The target is a bacterial aminodeoxychorismate/anthranilate synthase component II.

Target sequence: MILIIDNYDSFTYNLVQLIGEFRDDILVKRNDKISLEEIESLEPEKIVISPGPGRPESAGISLKMVEVFSGKIPILGICLGHQTIAAALGAEIEKAPFLCHGKTSRIINTGKGILKDLGDFEAARYHSLIIKQDSLPDRFEITASTEDGLIMGIEDNAALLYGLQFHPESIMTSVGEKIMQNFLQVN

Starting binder sequence: DRPELLRAYRRLMRHKLNEFVAKHGLAGVDSEEVLARFEAEYPDFLAEARAALGDEDFDKVLKGPQ

Predicted starting complex, target first:
Amino acid sequence: MILIIDNYDSFTYNLVQLIGEFRDDILVKRNDKISLEEIESLEPEKIVISPGPGRPESAGISLKMVEVFSGKIPILGICLGHQTIAAALGAEIEKAPFLCHGKTSRIINTGKGILKDLGDFEAARYHSLIIKQDSLPDRFEITASTEDGLIMGIEDNAALLYGLQFHPESIMTSVGEKIMQNFLQVN
Amino acid sequence: DRPELLRAYRRLMRHKLNEFVAKHGLAGVDSEEVLARFEAEYPDFLAEARAALGDEDFDKVLKGPQ
């Protein structure tokens, strides 16, 4: 079963449709409508943390969930979820140089992990916050960036943690299906 | 076949939801409100999808497993 933690995002059902192209066993829970005990009892195969408004500190259970389940259950974080994964492990979250609201950027990537077998691509961005690059713990590999060096992807494969600042669920991100397929194959 | 039909409707739903959010400026609106407004806007598409998928599979596509 794939558990989606919904941070009250506008695109949660786009994310459901994207995952649903590959899996029928999806459960969606709001970040304030599920406990750590409930997550443990559900025994999810994988967890996906949605985009959403605000900062990691105000995203309900999301920070604590990353801390508790790191290295136990594969976790993908998108936008706010990406920032939440980084923050849970000690990164700082700062204001982006400028607001992105439905714009696309070219994404340069390592072709590793959940970005394997991808060349450069365009991806949708909806964010005002980013990971402060100098604060990212060494455990994380930077797997994607904009051309001007903003972090767009992080990975700690030993801890089963995967983060994307851009939106794979957007139709403007043409490789979103491939990225999600790669994540769903993580063991 | 049935799995490919279901996958095709999920892709179509994703496109329509994305376009709907963009068309009406709904970024920042809660996903349940977005979905409720989407259902009200596209009754003919949803009726066609339900007819094609059947009630059980249609409910999965519209809301996902609860």

All structures and binding outcomes described here are computer predictions rather than laboratory measurements.

The first variant makes the mutations R14→P and L62→F in the starting binder, our initial template. Predicted affinity decreases sharply. The binder's R14 forms salt bridges with target E21 and E177, hydrogen-bonds to the backbone of E169, and lies against N14, Q17 and L18. Proline keeps only the packing with N14 and Q17, and it tends to distort helices. Position 62 hardly reaches the target with either side chain, so the lost arginine is the likelier cause.

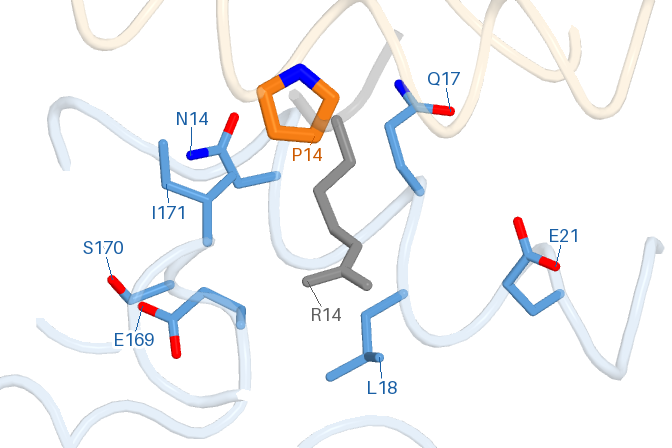
R14→P beside target N14, Q17, E21 and E169, with the old side chain in gray, the new one in orange and the target in blue. Throughout, dashed lines are the polar contacts of just the one model drawn; some don't hold up in repeat predictions, and the text doesn't count them.

With L6→E and S31→N, predicted affinity decreases. The new glutamate puts a negative charge near target D24, where repulsion is plausible. At the start of the binder's second helix, N31 keeps serine's hydrogen bond to target D6 and adds one to T12, but the backbone-to-backbone bond with D9 disappears. Either mutation could be responsible.

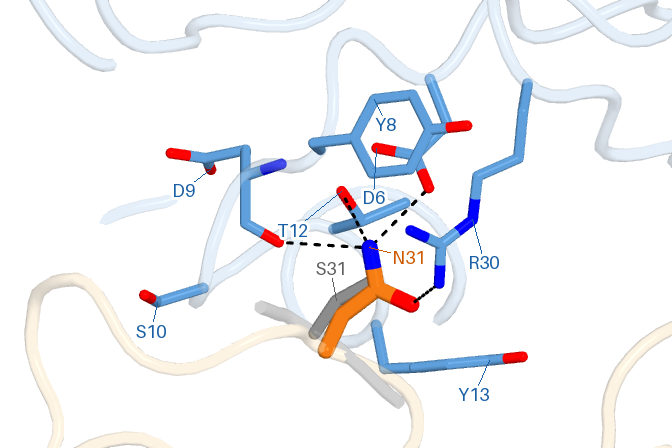
S31→N among target D6, D9, T12 and Y13.

Pairing R11→K with D30→L brings a large decrease in predicted affinity. This variant has no reliable bound structure, so only the old contacts offer clues. In the template, R11 forms salt bridges with target E21 and E177, and D30 forms one with target R30. Lysine keeps the charge but lacks arginine's broad hydrogen-bonding tip, while leucine cannot pair with a charge at all.

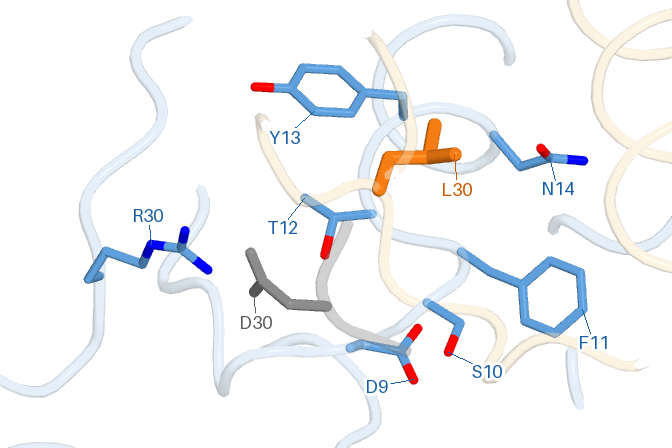
D30→L overlaid on the template's pose, near target D9, S10 and R30.

H15→I and N18→M, both in the first helix, leave predicted affinity essentially unchanged. Isoleucine rests on target I171 just as histidine does. Methionine gives up asparagine's hydrogen bonds to target N14 and the I171 backbone, but adds packing against M172. The exchange may roughly balance, and the template stays as it is.

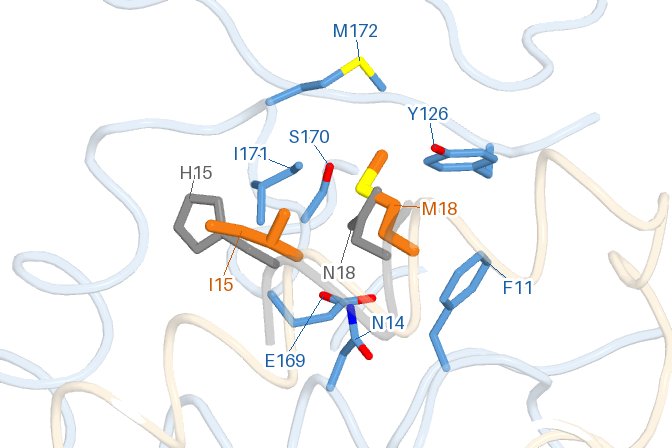
N18→M and H15→I near target N14, I171 and M172.

Predicted affinity increases with N18→H and P65→N, and this variant becomes the template. H18 trades the same hydrogen bonds for packing on target I171 and M172. Near the binder's tail, N65 makes a backbone hydrogen bond with I26, in a target strand. Proline has no backbone NH to donate, so replacing it could help the tail pair with that strand, though neither mutation is tested alone.

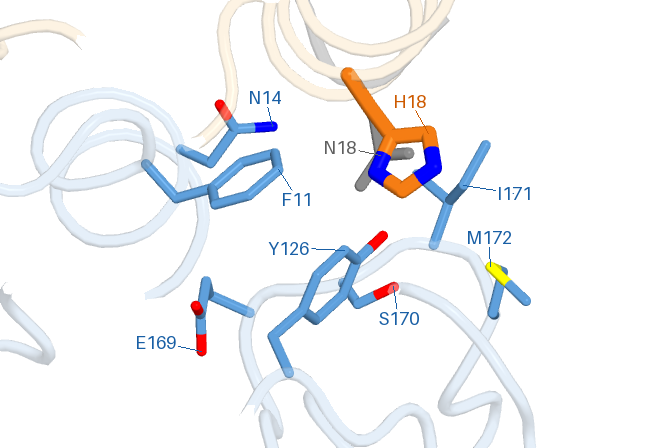
N18→H near target N14, I171 and M172.

Next come R11→H and L62→V, and predicted affinity decreases steeply. No dependable pose emerges. Histidine is shorter than arginine and usually uncharged, making it a poor substitute in the salt bridges to target E21 and E177. Since L62 only grazes target Y13 and Q17, position 11 is the stronger suspect.

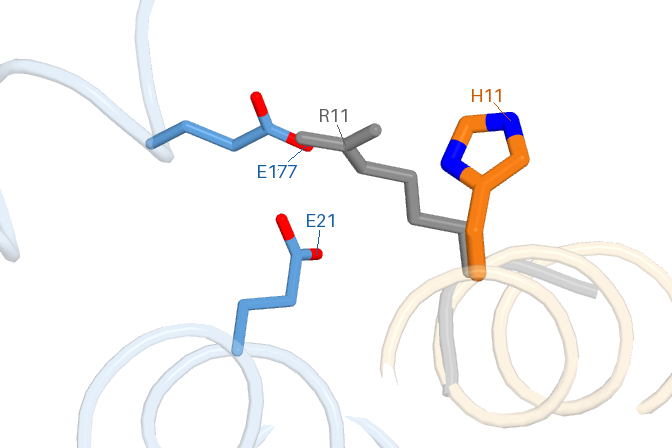
R11→H superimposed on the template's pose, with target E21 and E177.

A27→G together with S31→D also causes a large decrease in predicted affinity. Again the bound structure is uncertain. The template's S31 hydrogen-bonds to target D6 and R30 and sits against the backbone of D9, so an aspartate would bring negative charge into an already acidic spot. A27 makes little contact, but glycine could loosen its loop.

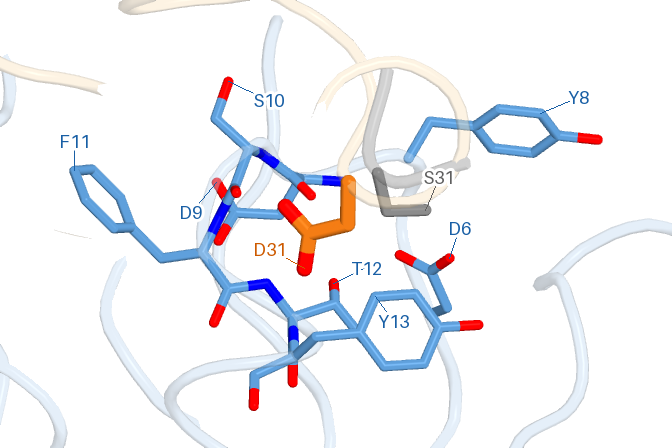
S31→D placed on the template's pose, near target D6, D9 and Y13.

For R14→A with K63→V, predicted affinity decreases substantially. A14 still hydrogen-bonds through its backbone to target N14, and now to Q17, but cannot reach E21, E177 or E169. V63 gains packing on target Y13. Alanine suits helices well, so this result and the earlier proline together suggest that the arginine side chain itself matters.

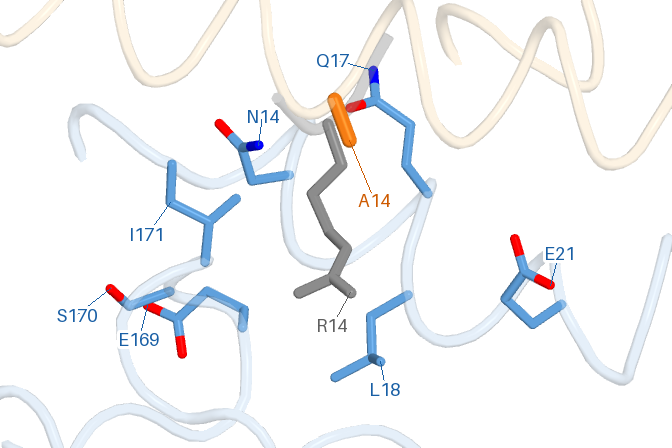
R14→A beside target N14, Q17, E21 and E169.

Two tyrosines, H18→Y and L35→Y, produce a steep decrease in predicted affinity. Y18 leaves target M172, packs against F11 and I171, and hydrogen-bonds to Y126. Y35 lies on target Y13, as leucine does. These contacts look reasonable and do not explain the outcome, although the bulkier rings may be hard to accommodate.

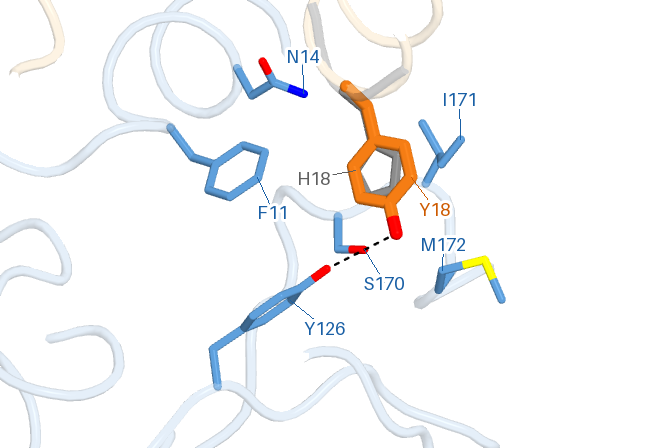
H18→Y among target F11, Y126, I171 and M172.

The single mutation H24→S decreases predicted affinity sharply. Neither side chain, late in the first helix, makes lasting contact with the target, although the binder's H18 loses its packing on target M172. The effect is presumably indirect: histidine may support the binder's fold or help position the loop that follows.

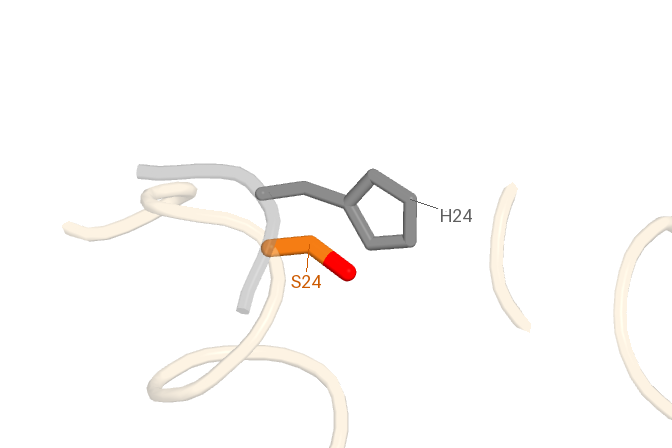
H24→S, with no target residue close enough to be drawn.

When R11→F is combined with V29→I, predicted affinity decreases greatly. Phenylalanine loses the salt bridges to target E21 and E177 and finds no stable contact instead. The binder's R7 and R10 also stop packing on E21. In the loop, I29 keeps one kind of backbone hydrogen bond to target S10 but loses the backbone-to-backbone pairing. Every replacement of R11 so far has fared badly, though always alongside another mutation.

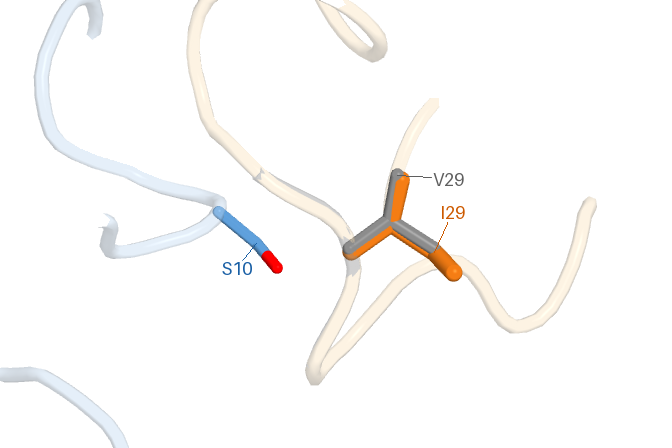
V29→I next to target S10.

V21→Y and A27→V together give a large decrease in predicted affinity. V21, in the first helix, touches target F11, whereas tyrosine spreads onto S10 and N14 as well and hydrogen-bonds to the S10 backbone. V27 reaches target F11, H101 and Y126. Despite these gains, the binder's R7 and R10 lose contact with target E21, suggesting that the helix has shifted.

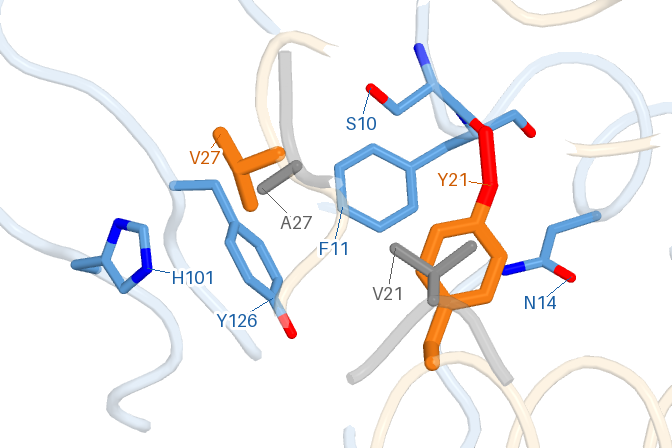
V21→Y and A27→V near target S10, F11, H101 and Y126.

With A27→V alone, predicted affinity increases, and the mutation joins the template. Alanine merely brushes target S10, while valine nestles against the rings of F11, H101 and Y126, probably burying more nonpolar surface. This also points to Y21 as the problem in the previous variant, perhaps because it is too large for the space beside target F11.

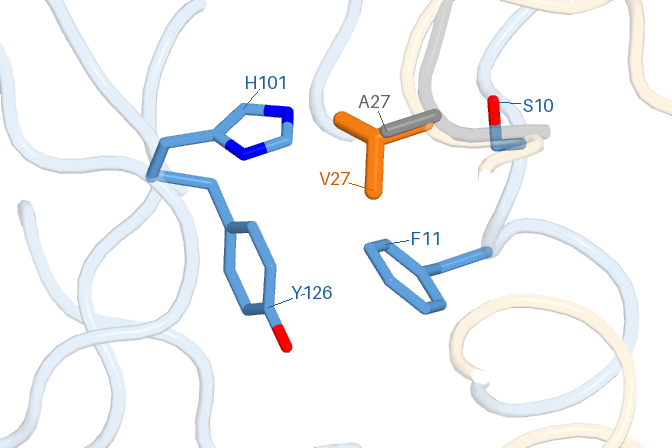
A27→V with target S10, F11, H101 and Y126.

Predicted affinity decreases markedly after R10→L and G64→L. L10 packs on target Q17, G20 and E21, but lacks arginine's hydrogen bonds to Q17 and the G20 backbone. L64 makes no steady contact, and the nearby V61 loses its backbone hydrogen bond to target Q17. Glycine allows backbone shapes that leucine resists, so a disturbed tail is one possible cause.

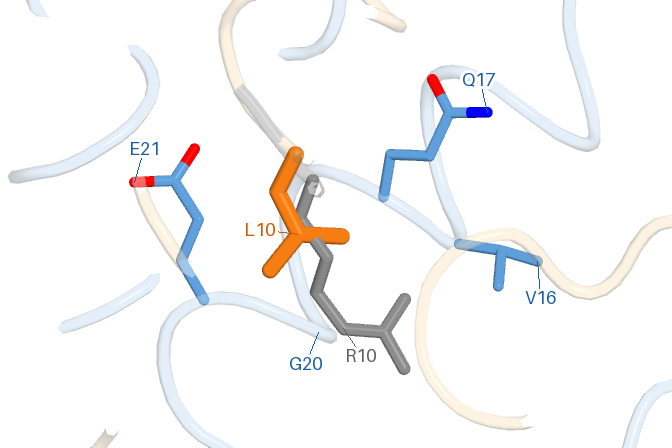
R10→L beside target Q17, G20 and E21.

The variant with R10→Y and V21→I increases predicted affinity and becomes the template. Y10 covers target Q17, G20 and E21 without arginine's hydrogen bonds, so those bonds appear dispensable and their loss alone is unlikely to explain the leucine result. A flat ring may suit the surface over G20, which has no side chain. I21 stays on target F11, adding far less bulk than tyrosine, and the binder's H18 moves from target M172 to F11. The two mutations' contributions cannot be separated.

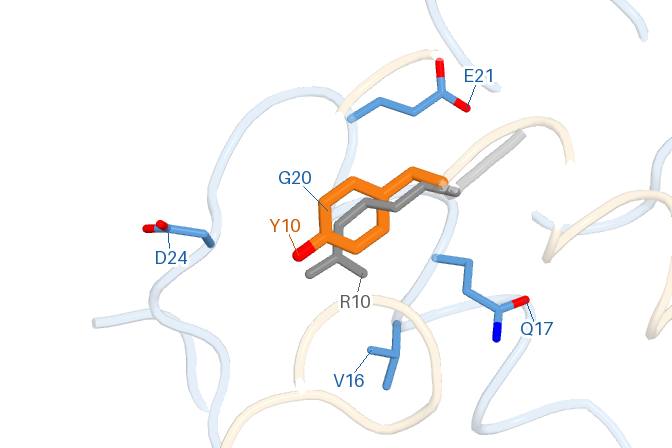
R10→Y beside target Q17, G20 and E21.

This is the best design of the run. It carries R10→Y, N18→H, V21→I, A27→V and P65→N, with a confidently modelled interface and much higher predicted affinity than the starting binder.

Final binder sequence: DRPELLRAYYRLMRHKLHEFIAKHGLVGVDSEEVLARFEAEYPDFLAEARAALGDEDFDKVLKGNQ

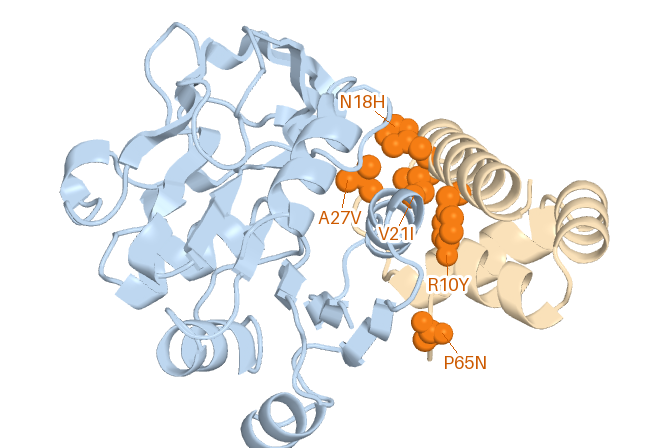
The final complex, with the target in pale blue, the binder in pale orange and the mutated side chains as orange spheres.

Against this target, the predictions favor a first helix with arginines at 11 and 14, facing the target's acidic E21 and E177. The same helix does well with tyrosine at 10 over target G20, histidine at 18 against I171, and a medium-sized branched side chain at 21 on F11. The clearest single gain is valine at binder position 27, against target F11, H101 and Y126.

The best design also keeps its loop backbone hydrogen-bonded to target S10, D30 paired with target R30, and a small, neutral serine at 31 beside target D6 and D9. Its tail pairs with target I26 through the backbone of N65.

The predictions argue against replacing R11 or R14, putting tyrosine at 21, or swapping H24 for serine, even though H24 has no steady contact with the target. More tentatively, they discourage acidic side chains at binder positions 6 and 31, tyrosines at 18 and 35 together, and a bulky replacement for G64.